# Fitting a nanobody to a Xylella fimbrial protein

A methionine sits in a loop of our target, a fimbrial protein from Xylella fastidiosa, with nanobody side chains gathered around it. Every structure and change in binding described here is a computed prediction, not a measurement.

Target sequence: MSVAEADQGLISVRIDATQDKSMLPGVLGITPATDAASNVGIELVDVLNGNEHKIVFGQAIALGRTPVNASSTLQLPMRGRYIQTQTGKVGPGTANGTATFTVEYQ

Starting nanobody: QVQLVESGGGLVQAGGSLRLSCAASGSTSSIDRTGWYRQAPGKERELVAAISSSGSSTYYADSVKGRFTISRDNAKNTVYLQMNSLKPEDTAVYYCAALTKDYPKLYWGQGTQVTVSS

Predicted starting complex, target first:
């Protein structure tokens, strides 16, 4: 181990998005528009270690530690999918969403 | 800014009841909905129940329907979760979250532990 422990830091990512009004975990709301779809949202999951985990918006996801002076790659594989957010009929229209990620180093 | 503080967690025997409270402060008029979530060790955080700021719209997860009741007291800016007929599988940290109207962002409380012994 050639790097002192004080040179290692935790890398994490926080995902922020407009939360769907259903409050279902990991579901971002569709951008409002006159032609927007109804009763639908976009579910975001990470696929860390091959398993899906619903995104908790505003909560940091730890990716791991890396030495400050070493090149390394940390990945956050993700999937998005449309999901019905209320019982009844999904209405037609556009279904766009936006999420922001913030890389944090501690 | 919205701050949430949960209370009412504790240890209870199976079949028992607990009432959780979520007191909101700050920009409370901006709250559109408040929800209770739970997360057991090694499990994903799940939505348990939610209520609109008017109180007219509620949601319950299938696992708690008929046992849990969400309610609110707008004069106290407090949302309650009445948990009846508790089971060991209800053991979790319970989190309150509030969704704001204009910039729909979730604000989270610190969590309160609920432990149901068999």
């Amino acid at each position: 181990m050639s790097v002192a422990e004080a040179d290692q830091g935790l890398i994490s990512v926080r995902i922020d998005a407009t939360q769907d009004k259903s409050m279902l975990p990991g579901v971002l709301g569709i951008t409002p528009a006159t032609d927007a779809a109804s009763n639908v949202g976009i579910e975001l999951v990470d696929v860390l270690n091959g398993n899906e985990h619903k995104i908790v918006f505003g909560q940091a996801i730890a990716l791991g530690r890396t030495p400050v002076n070493a090149s390394s790659t940390l990945q956050l594989p993700m999937r998005g999918r449309y999901i019905q957010t209320q019982t009844g009929k999904v209405g037609p229209g556009t279904a766009n969403g936006t999420a922001t990620f913030t890389v944090e180093y501690q | 800014q919205v701050q949430l503080v949960e209370s009412g967690g504790g240890l209870v025997q199976a079949g028992g009841s607990l009432r959780l409270s979520c007191a909101a402060s700050g920009s409370t008029s901006s709250i559109d909905r408040t929800g209770w979530y739970r997360q057991a060790p090694g499990k994903e955080r799940e939505l348990v129940a939610a209520i609109s700021s008017s109180g007219s719209s509620t949601y319950y997860a299938d696992s708690v329907k008929g046992r849990f009741t969400i309610s609110r007291d707008n004069a106290k800016n407090t949302v309650y979760l009445q948990m009846n007929s508790l089971k060991p599988e209800d053991t979790a940290v319970y989190y309150c979250a509030a969704l704001t109207k204009d910039y729909p962002k979730l604000y989270w409380g610190q969590g309160t532990q609920v432990t149901v012994s068999s």

Numbering runs sequentially along each chain, with no antibody scheme. The methionine is the target's M23, initially flanked by binder residues R33, Y37, L47 and L99. Each round alters the working design, the best so far.

## Round 1: R33→E

Problem: Would R33→E, in CDR1, likely compromise the binder's hold?

Solution: Yes, the predicted hold weakens. Arginine lies against the target's M23 and hydrogen-bonds to its K21 backbone. Glutamate, shorter and negative, cannot donate that bond, and the variant has no reliable placement.

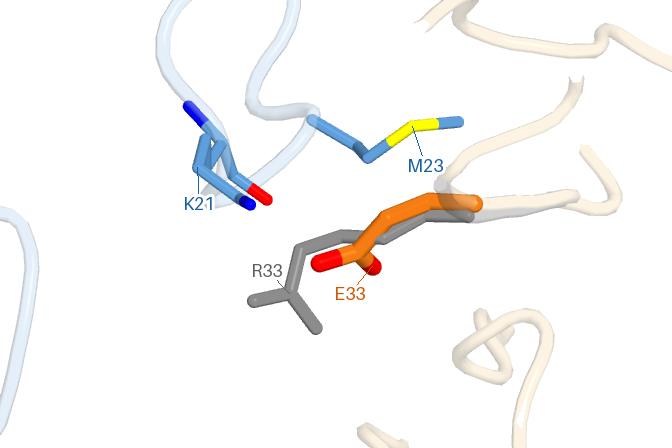
R33→E near target K21 and M23, with the old side chain gray, the new one orange and target residues blue. These views use one predicted model apiece and draw its polar contacts as dashes; the description keeps to bonds found in a majority of the models.

## Round 2: G35→K

Problem: Does G35→K, in CDR1, raise, lower or preserve binding?

Solution: It sharply lowers predicted binding. Glycine only grazes the target's M23, and with lysine the docking becomes uncertain. There may be no room for a long side chain.

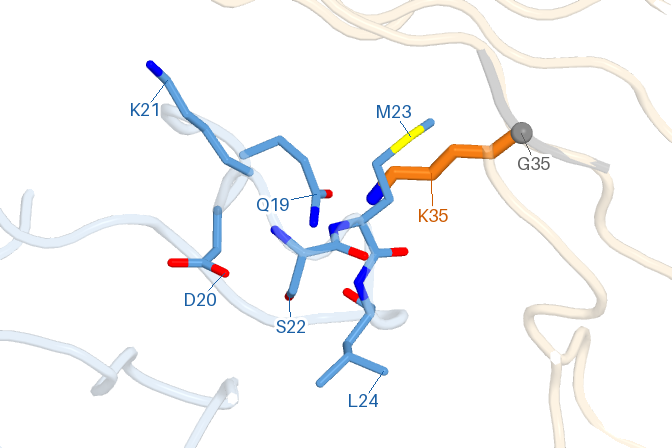
G35→K overlaid on the earlier pose, beside target residues Q19 to L24.

## Round 3: G35→E

Problem: Does the nanobody bind better with G35→E?

Solution: No, it is predicted to bind far worse, with no dependable fit near the target's M23. Both charges fare badly, suggesting crowding or the cost of burying a charge.

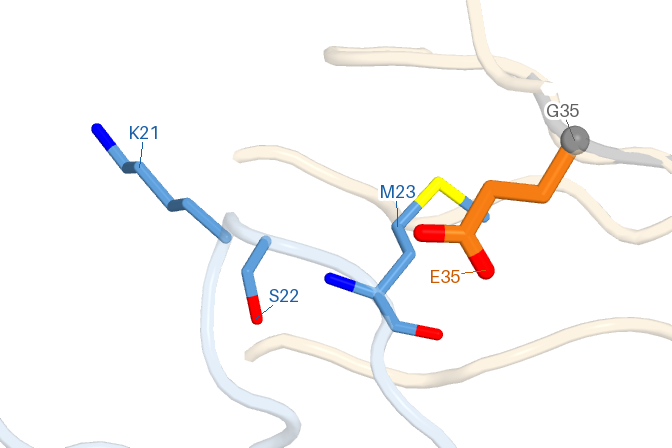
G35→E overlaid on the earlier pose, beside target K21, S22 and M23.

## Round 4: A50→H

Problem: If A50→H, in CDR2, were the only difference, would binding stay the same?

Solution: No, predicted binding increases, and H50 joins the working design. Alanine scarcely reaches the target's M23. Histidine rests its ring there and hydrogen-bonds to the target's S22 backbone, apparently outweighing the loss of binder R33's bond to K21.

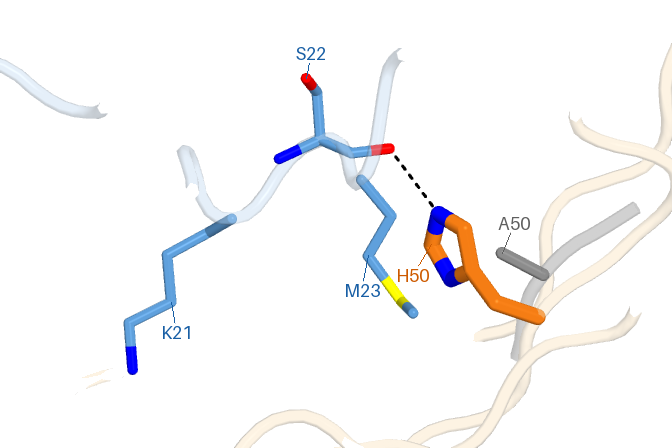
A50→H beside target K21, S22 and M23.

## Round 5: G35→L

Problem: Would G35→L likely loosen the binder's grip?

Solution: Yes, the predicted grip is much weaker. Leucine normally suits a methionine neighbour, yet glycine's faint contact with target M23 gives way to an uncertain complex. Charge alone cannot explain this position.

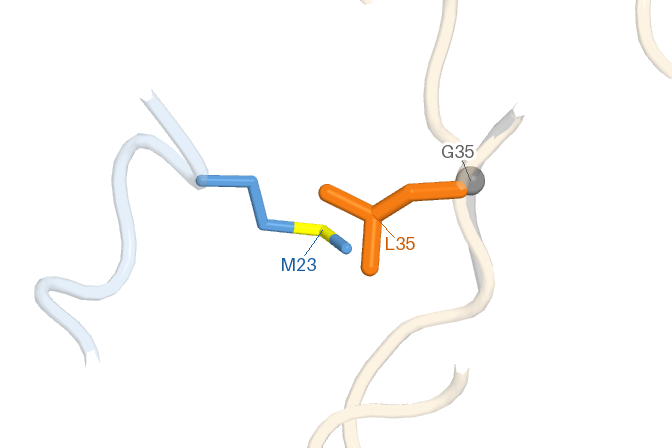
G35→L overlaid on the earlier pose, beside target M23.

## Round 6: G35→I

Problem: Does G35→I strengthen, weaken or preserve binding?

Solution: It greatly weakens modelled binding, again without a trustworthy pose. Charged and greasy replacements all add bulk, so glycine probably leaves space for the target's M23 or the binder's own packing.

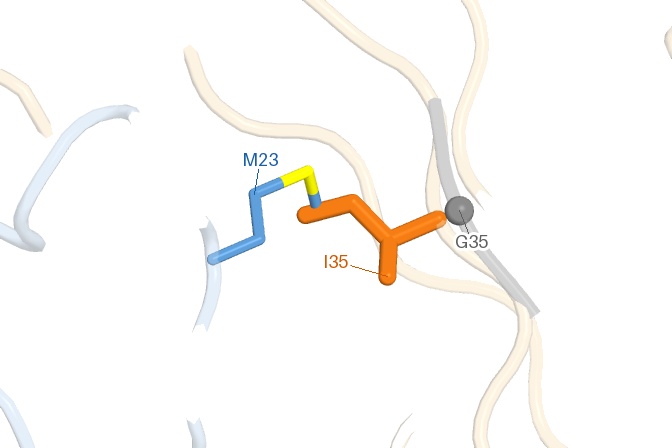
G35→I overlaid on the earlier pose, beside target M23.

## Round 7: R33→V/G35→Y

Problem: Is binding better with R33→V/G35→Y?

Solution: No, it is predicted to be far worse, and the placement is unresolved. Both original residues touch the target's M23. Valine shortens the reach at 33 while tyrosine adds bulk at 35, and either could be responsible.

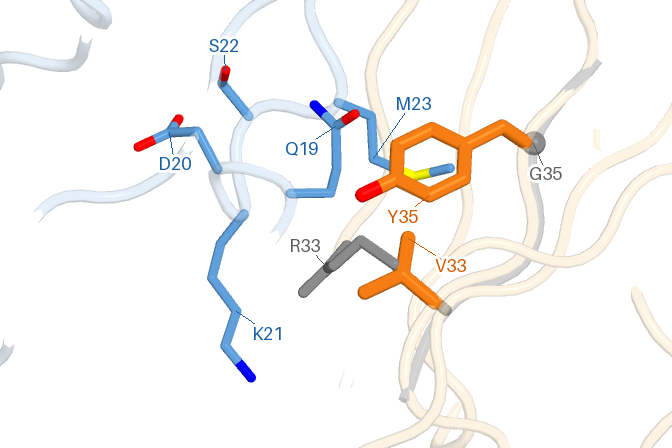
R33→V/G35→Y overlaid on the earlier pose, beside target residues Q19 to M23.

## Round 8: R33→Y/G35→D

Problem: With R33→Y/G35→D as the only differences, would binding hold steady?

Solution: No, computed binding falls steeply, leaving no credible pose. A rigid ring and an acid replace neighbours of the target's M23, and this round cannot separate their effects.

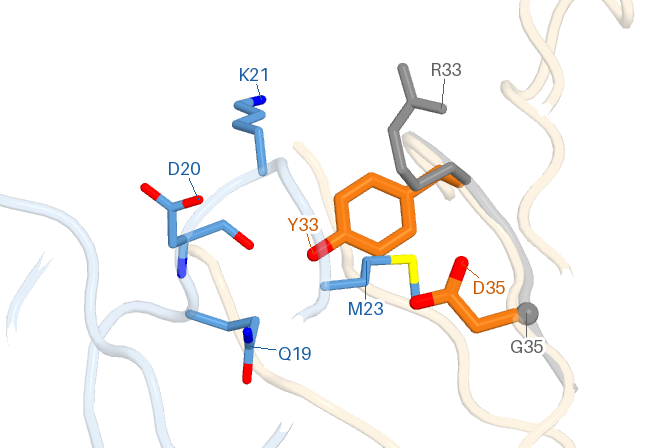
R33→Y/G35→D overlaid on the earlier pose, beside target Q19, D20, K21 and M23.

## Round 9: L99→I/L106→I

Problem: Would L99→I/L106→I, in CDR3, likely compromise the hold?

Solution: Unlikely; the predicted hold tightens, and both substitutions are kept. I99 retains leucine's contacts with target Q19, K21 and M23, while I106 keeps Q19 and adds F57. The backbone of binder K101 also gains a hydrogen bond to K21. Branching nearer the backbone may improve the loop's fit, though the credit belongs to the pair.

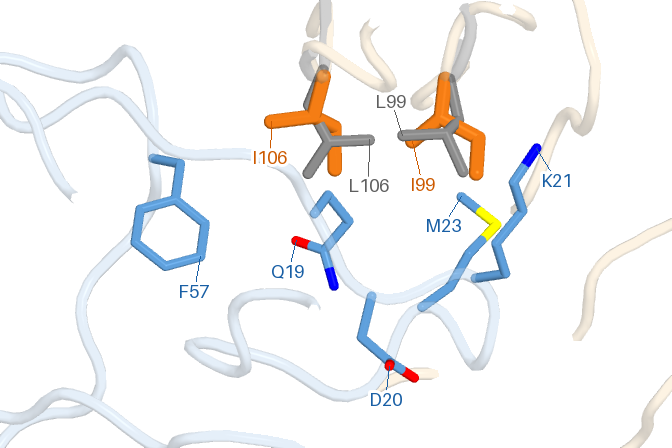
L99→I/L106→I beside target Q19, D20, K21, M23 and F57.

## Round 10: H50→A/I106→L

Problem: Does H50→A/I106→L raise, lower or preserve binding?

Solution: It lowers predicted binding dramatically, and the docking turns doubtful. These reversions remove the histidine that meets target S22 and M23 and the isoleucine that reaches F57. L99→I, the only remaining change from the start, evidently cannot sustain the gains.

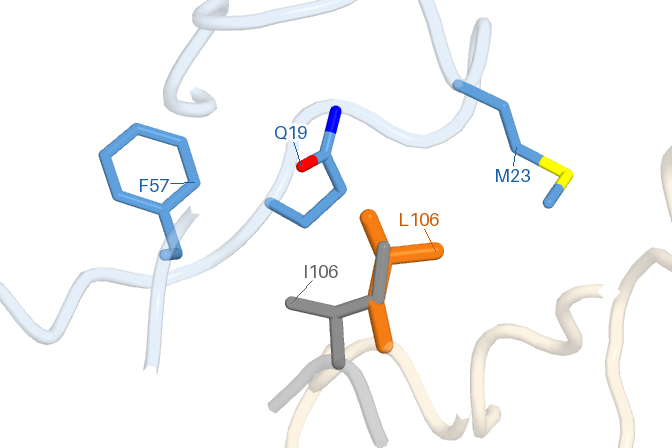
I106→L beside target Q19, M23 and F57.

## Round 11: I106→Y

Problem: Does the nanobody bind better with I106→Y?

Solution: No, far worse in the prediction. Isoleucine nestles against target Q19 and F57, whereas the tyrosine variant cannot be placed with confidence. The ring may be too large for this spot.

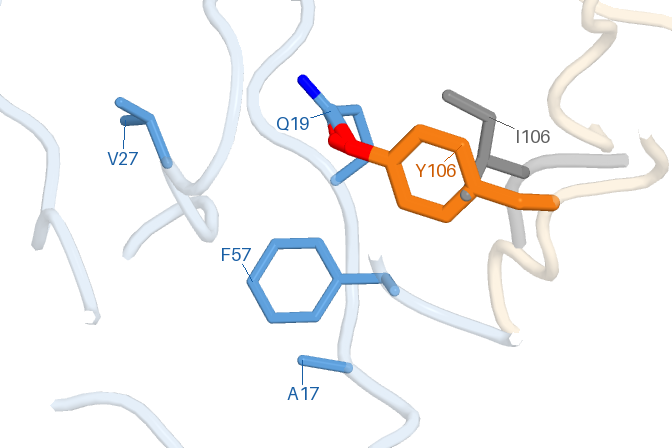
I106→Y beside target A17, Q19, V27 and F57.

## Round 12: P104→D/I106→D

Problem: If only P104→D/I106→D, both in CDR3, were changed, would binding stay level?

Solution: No, expected binding drops heavily, with no settled pose. P104 touches target T18 and K21 and shares a backbone hydrogen bond with Q19, which I106 also contacts. The aspartates remove nonpolar surface and may repel each other.

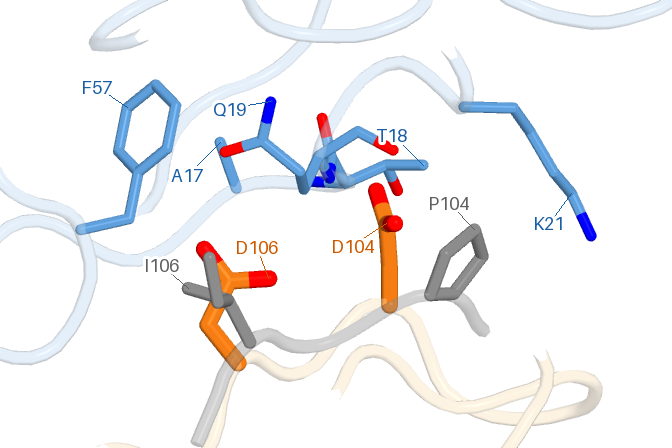
P104→D/I106→D overlaid on the earlier pose, beside target A17, T18, Q19, K21 and F57.

## Round 13: R33→Y/H50→N

Problem: Would R33→Y/H50→N likely undermine the hold?

Solution: Yes, severely, according to the prediction, and the binder's position becomes unclear. Both original residues lean on the target's M23. Asparagine could in principle mimic histidine's bond to target S22 but offers less packing surface. Either substitution could cause the loss.

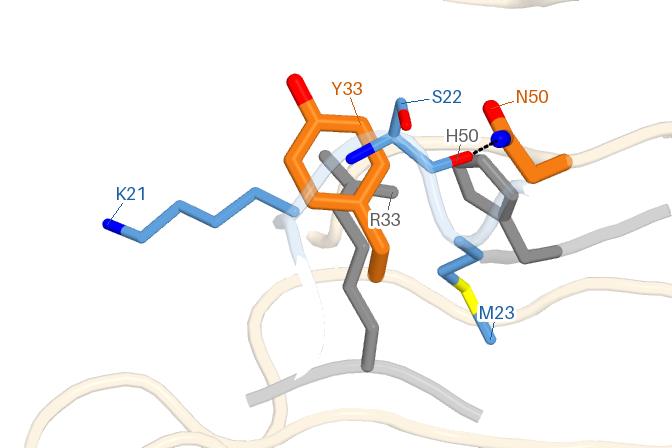
R33→Y/H50→N beside target K21, S22 and M23.

## Round 14: D32→W/R33→E

Problem: Does D32→W/R33→E, in CDR1, increase, decrease or preserve binding?

Solution: It strongly decreases predicted binding, and no convincing complex emerges. In this working design, D32 forms a salt bridge with the target's K21, which tryptophan cannot do. Glutamate also replaces the arginine against M23, so the bridge's own value stays unknown.

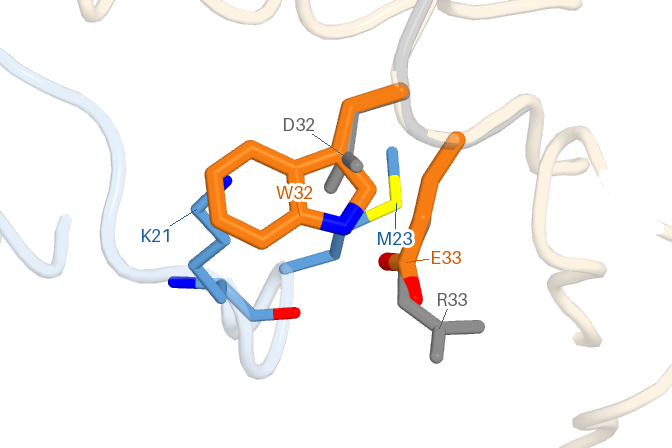
D32→W/R33→E overlaid on the earlier pose, beside target K21 and M23.

## Round 15: R33→Y

Problem: Is binding better with R33→Y alone?

Solution: No, it is computed to be far worse, with an unreliable pose. A stiff ring apparently cannot stand in for arginine's flexible chain along the target's M23. This substitution could by itself account for round 13.

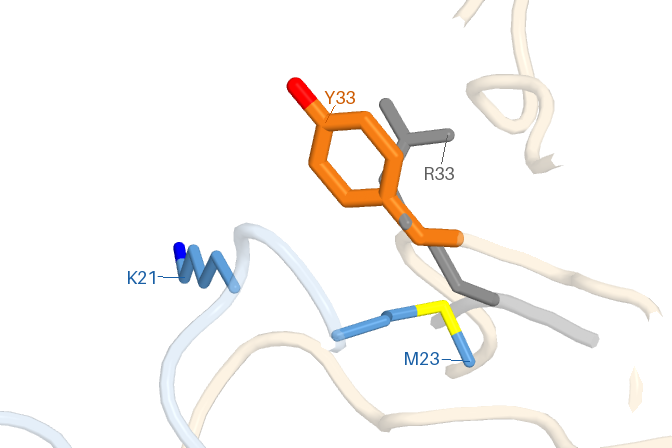
R33→Y beside target K21 and M23.

## Round 16: P104→Y/I106→M

Problem: If P104→Y/I106→M were the only differences, would binding be unchanged?

Solution: No, predicted binding decreases. Y104 preserves proline's contacts with target T18 and K21 and the backbone bond to Q19. M106 keeps Q19 but loses F57. Binder K101 loses its bond to K21, although H50 gains packing against target S22. A more flexible CDR3 may be the cost.

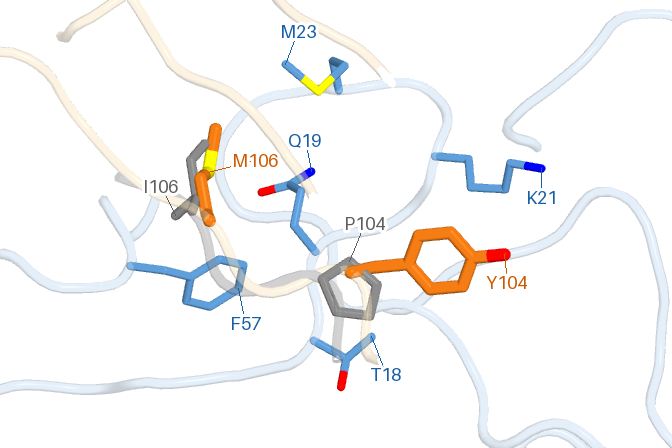
P104→Y/I106→M beside target T18, Q19, K21, M23 and F57.

## Round 17: R33→K

Problem: Would R33→K likely compromise the hold?

Solution: Unlikely; the modelled hold tightens, and K33 enters the working design. Lysine keeps arginine's contact with target M23 and restores the hydrogen bond to the K21 backbone, while binder K101 loses its own. Lysine's smaller charged tip may fit better alongside H50.

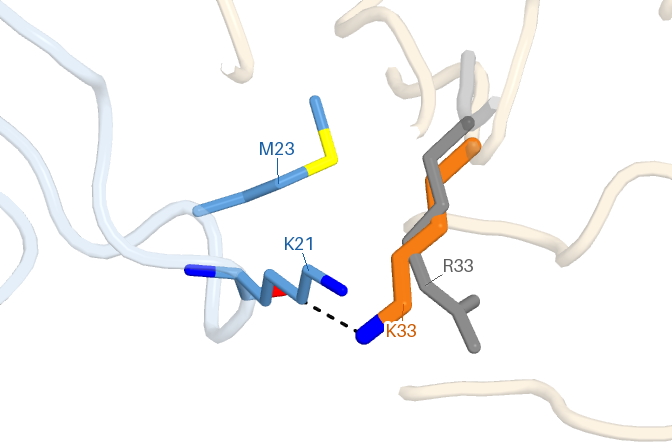
R33→K beside target K21 and M23.

## Round 18: K33→A/Y103→R

Problem: Does K33→A/Y103→R, in CDR1 and CDR3, raise, lower or preserve binding?

Solution: It lowers predicted binding substantially and leaves the docking in doubt. Alanine cannot make lysine's bond to target K21 and offers M23 little surface. Arginine replaces the ring resting on target T18. Their separate costs are unknown.

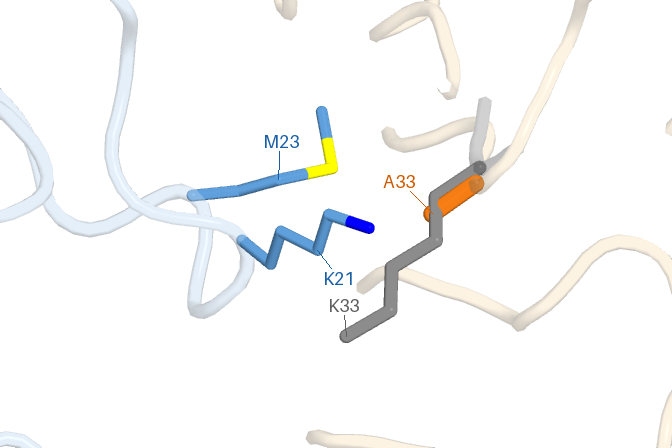
K33→A beside target K21 and M23.

## The final design

The best design is that of round 17, carrying R33→K/A50→H/L99→I/L106→I. It is predicted to bind far better than the start, with moderate confidence in its interface.

Final sequence: QVQLVESGGGLVQAGGSLRLSCAASGSTSSIDKTGWYRQAPGKERELVAHISSSGSSTYYADSVKGRFTISRDNAKNTVYLQMNSLKPEDTAVYYCAAITKDYPKIYWGQGTQVTVSS

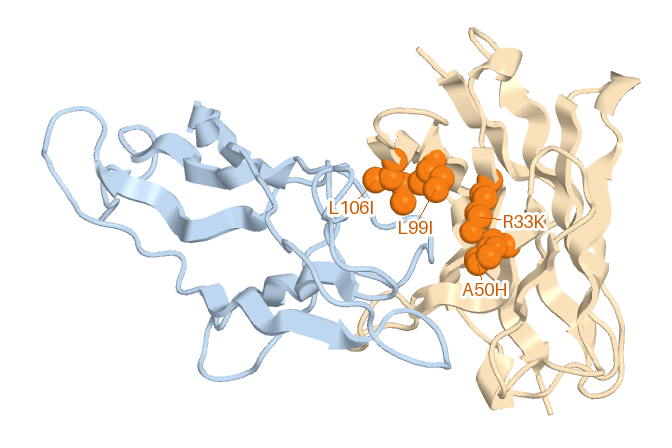
The final complex, with the target pale blue, the binder pale orange and side chains that differ from the start as orange spheres.

## What this target wants

The predictions favor surrounding the target's M23 with packing surface while hydrogen-bonding to the loop's backbone. Binder position 33 does best with a long, flexible, positive side chain, particularly lysine, which bonds to K21. Histidine at 50 both touches M23 and bonds to S22.

In CDR3, they favor the isoleucine pair at 99 and 106, with Y103 and P104 retained against target T18. The final I106 touches Q19 but no longer F57, so that contact seems dispensable.

The binder's framework, never varied here, completes the modelled interface. Y37 and L47 flank the target's M23, E44 meets H53 and K54, and R45 and W108 engage V56, F57 and Q59.

The predictions argue for keeping glycine at binder position 35, where every replacement tried fares badly, even greasy ones. They also argue against glutamate or tyrosine at 33, tyrosine at 106, and paired acids at 104 and 106.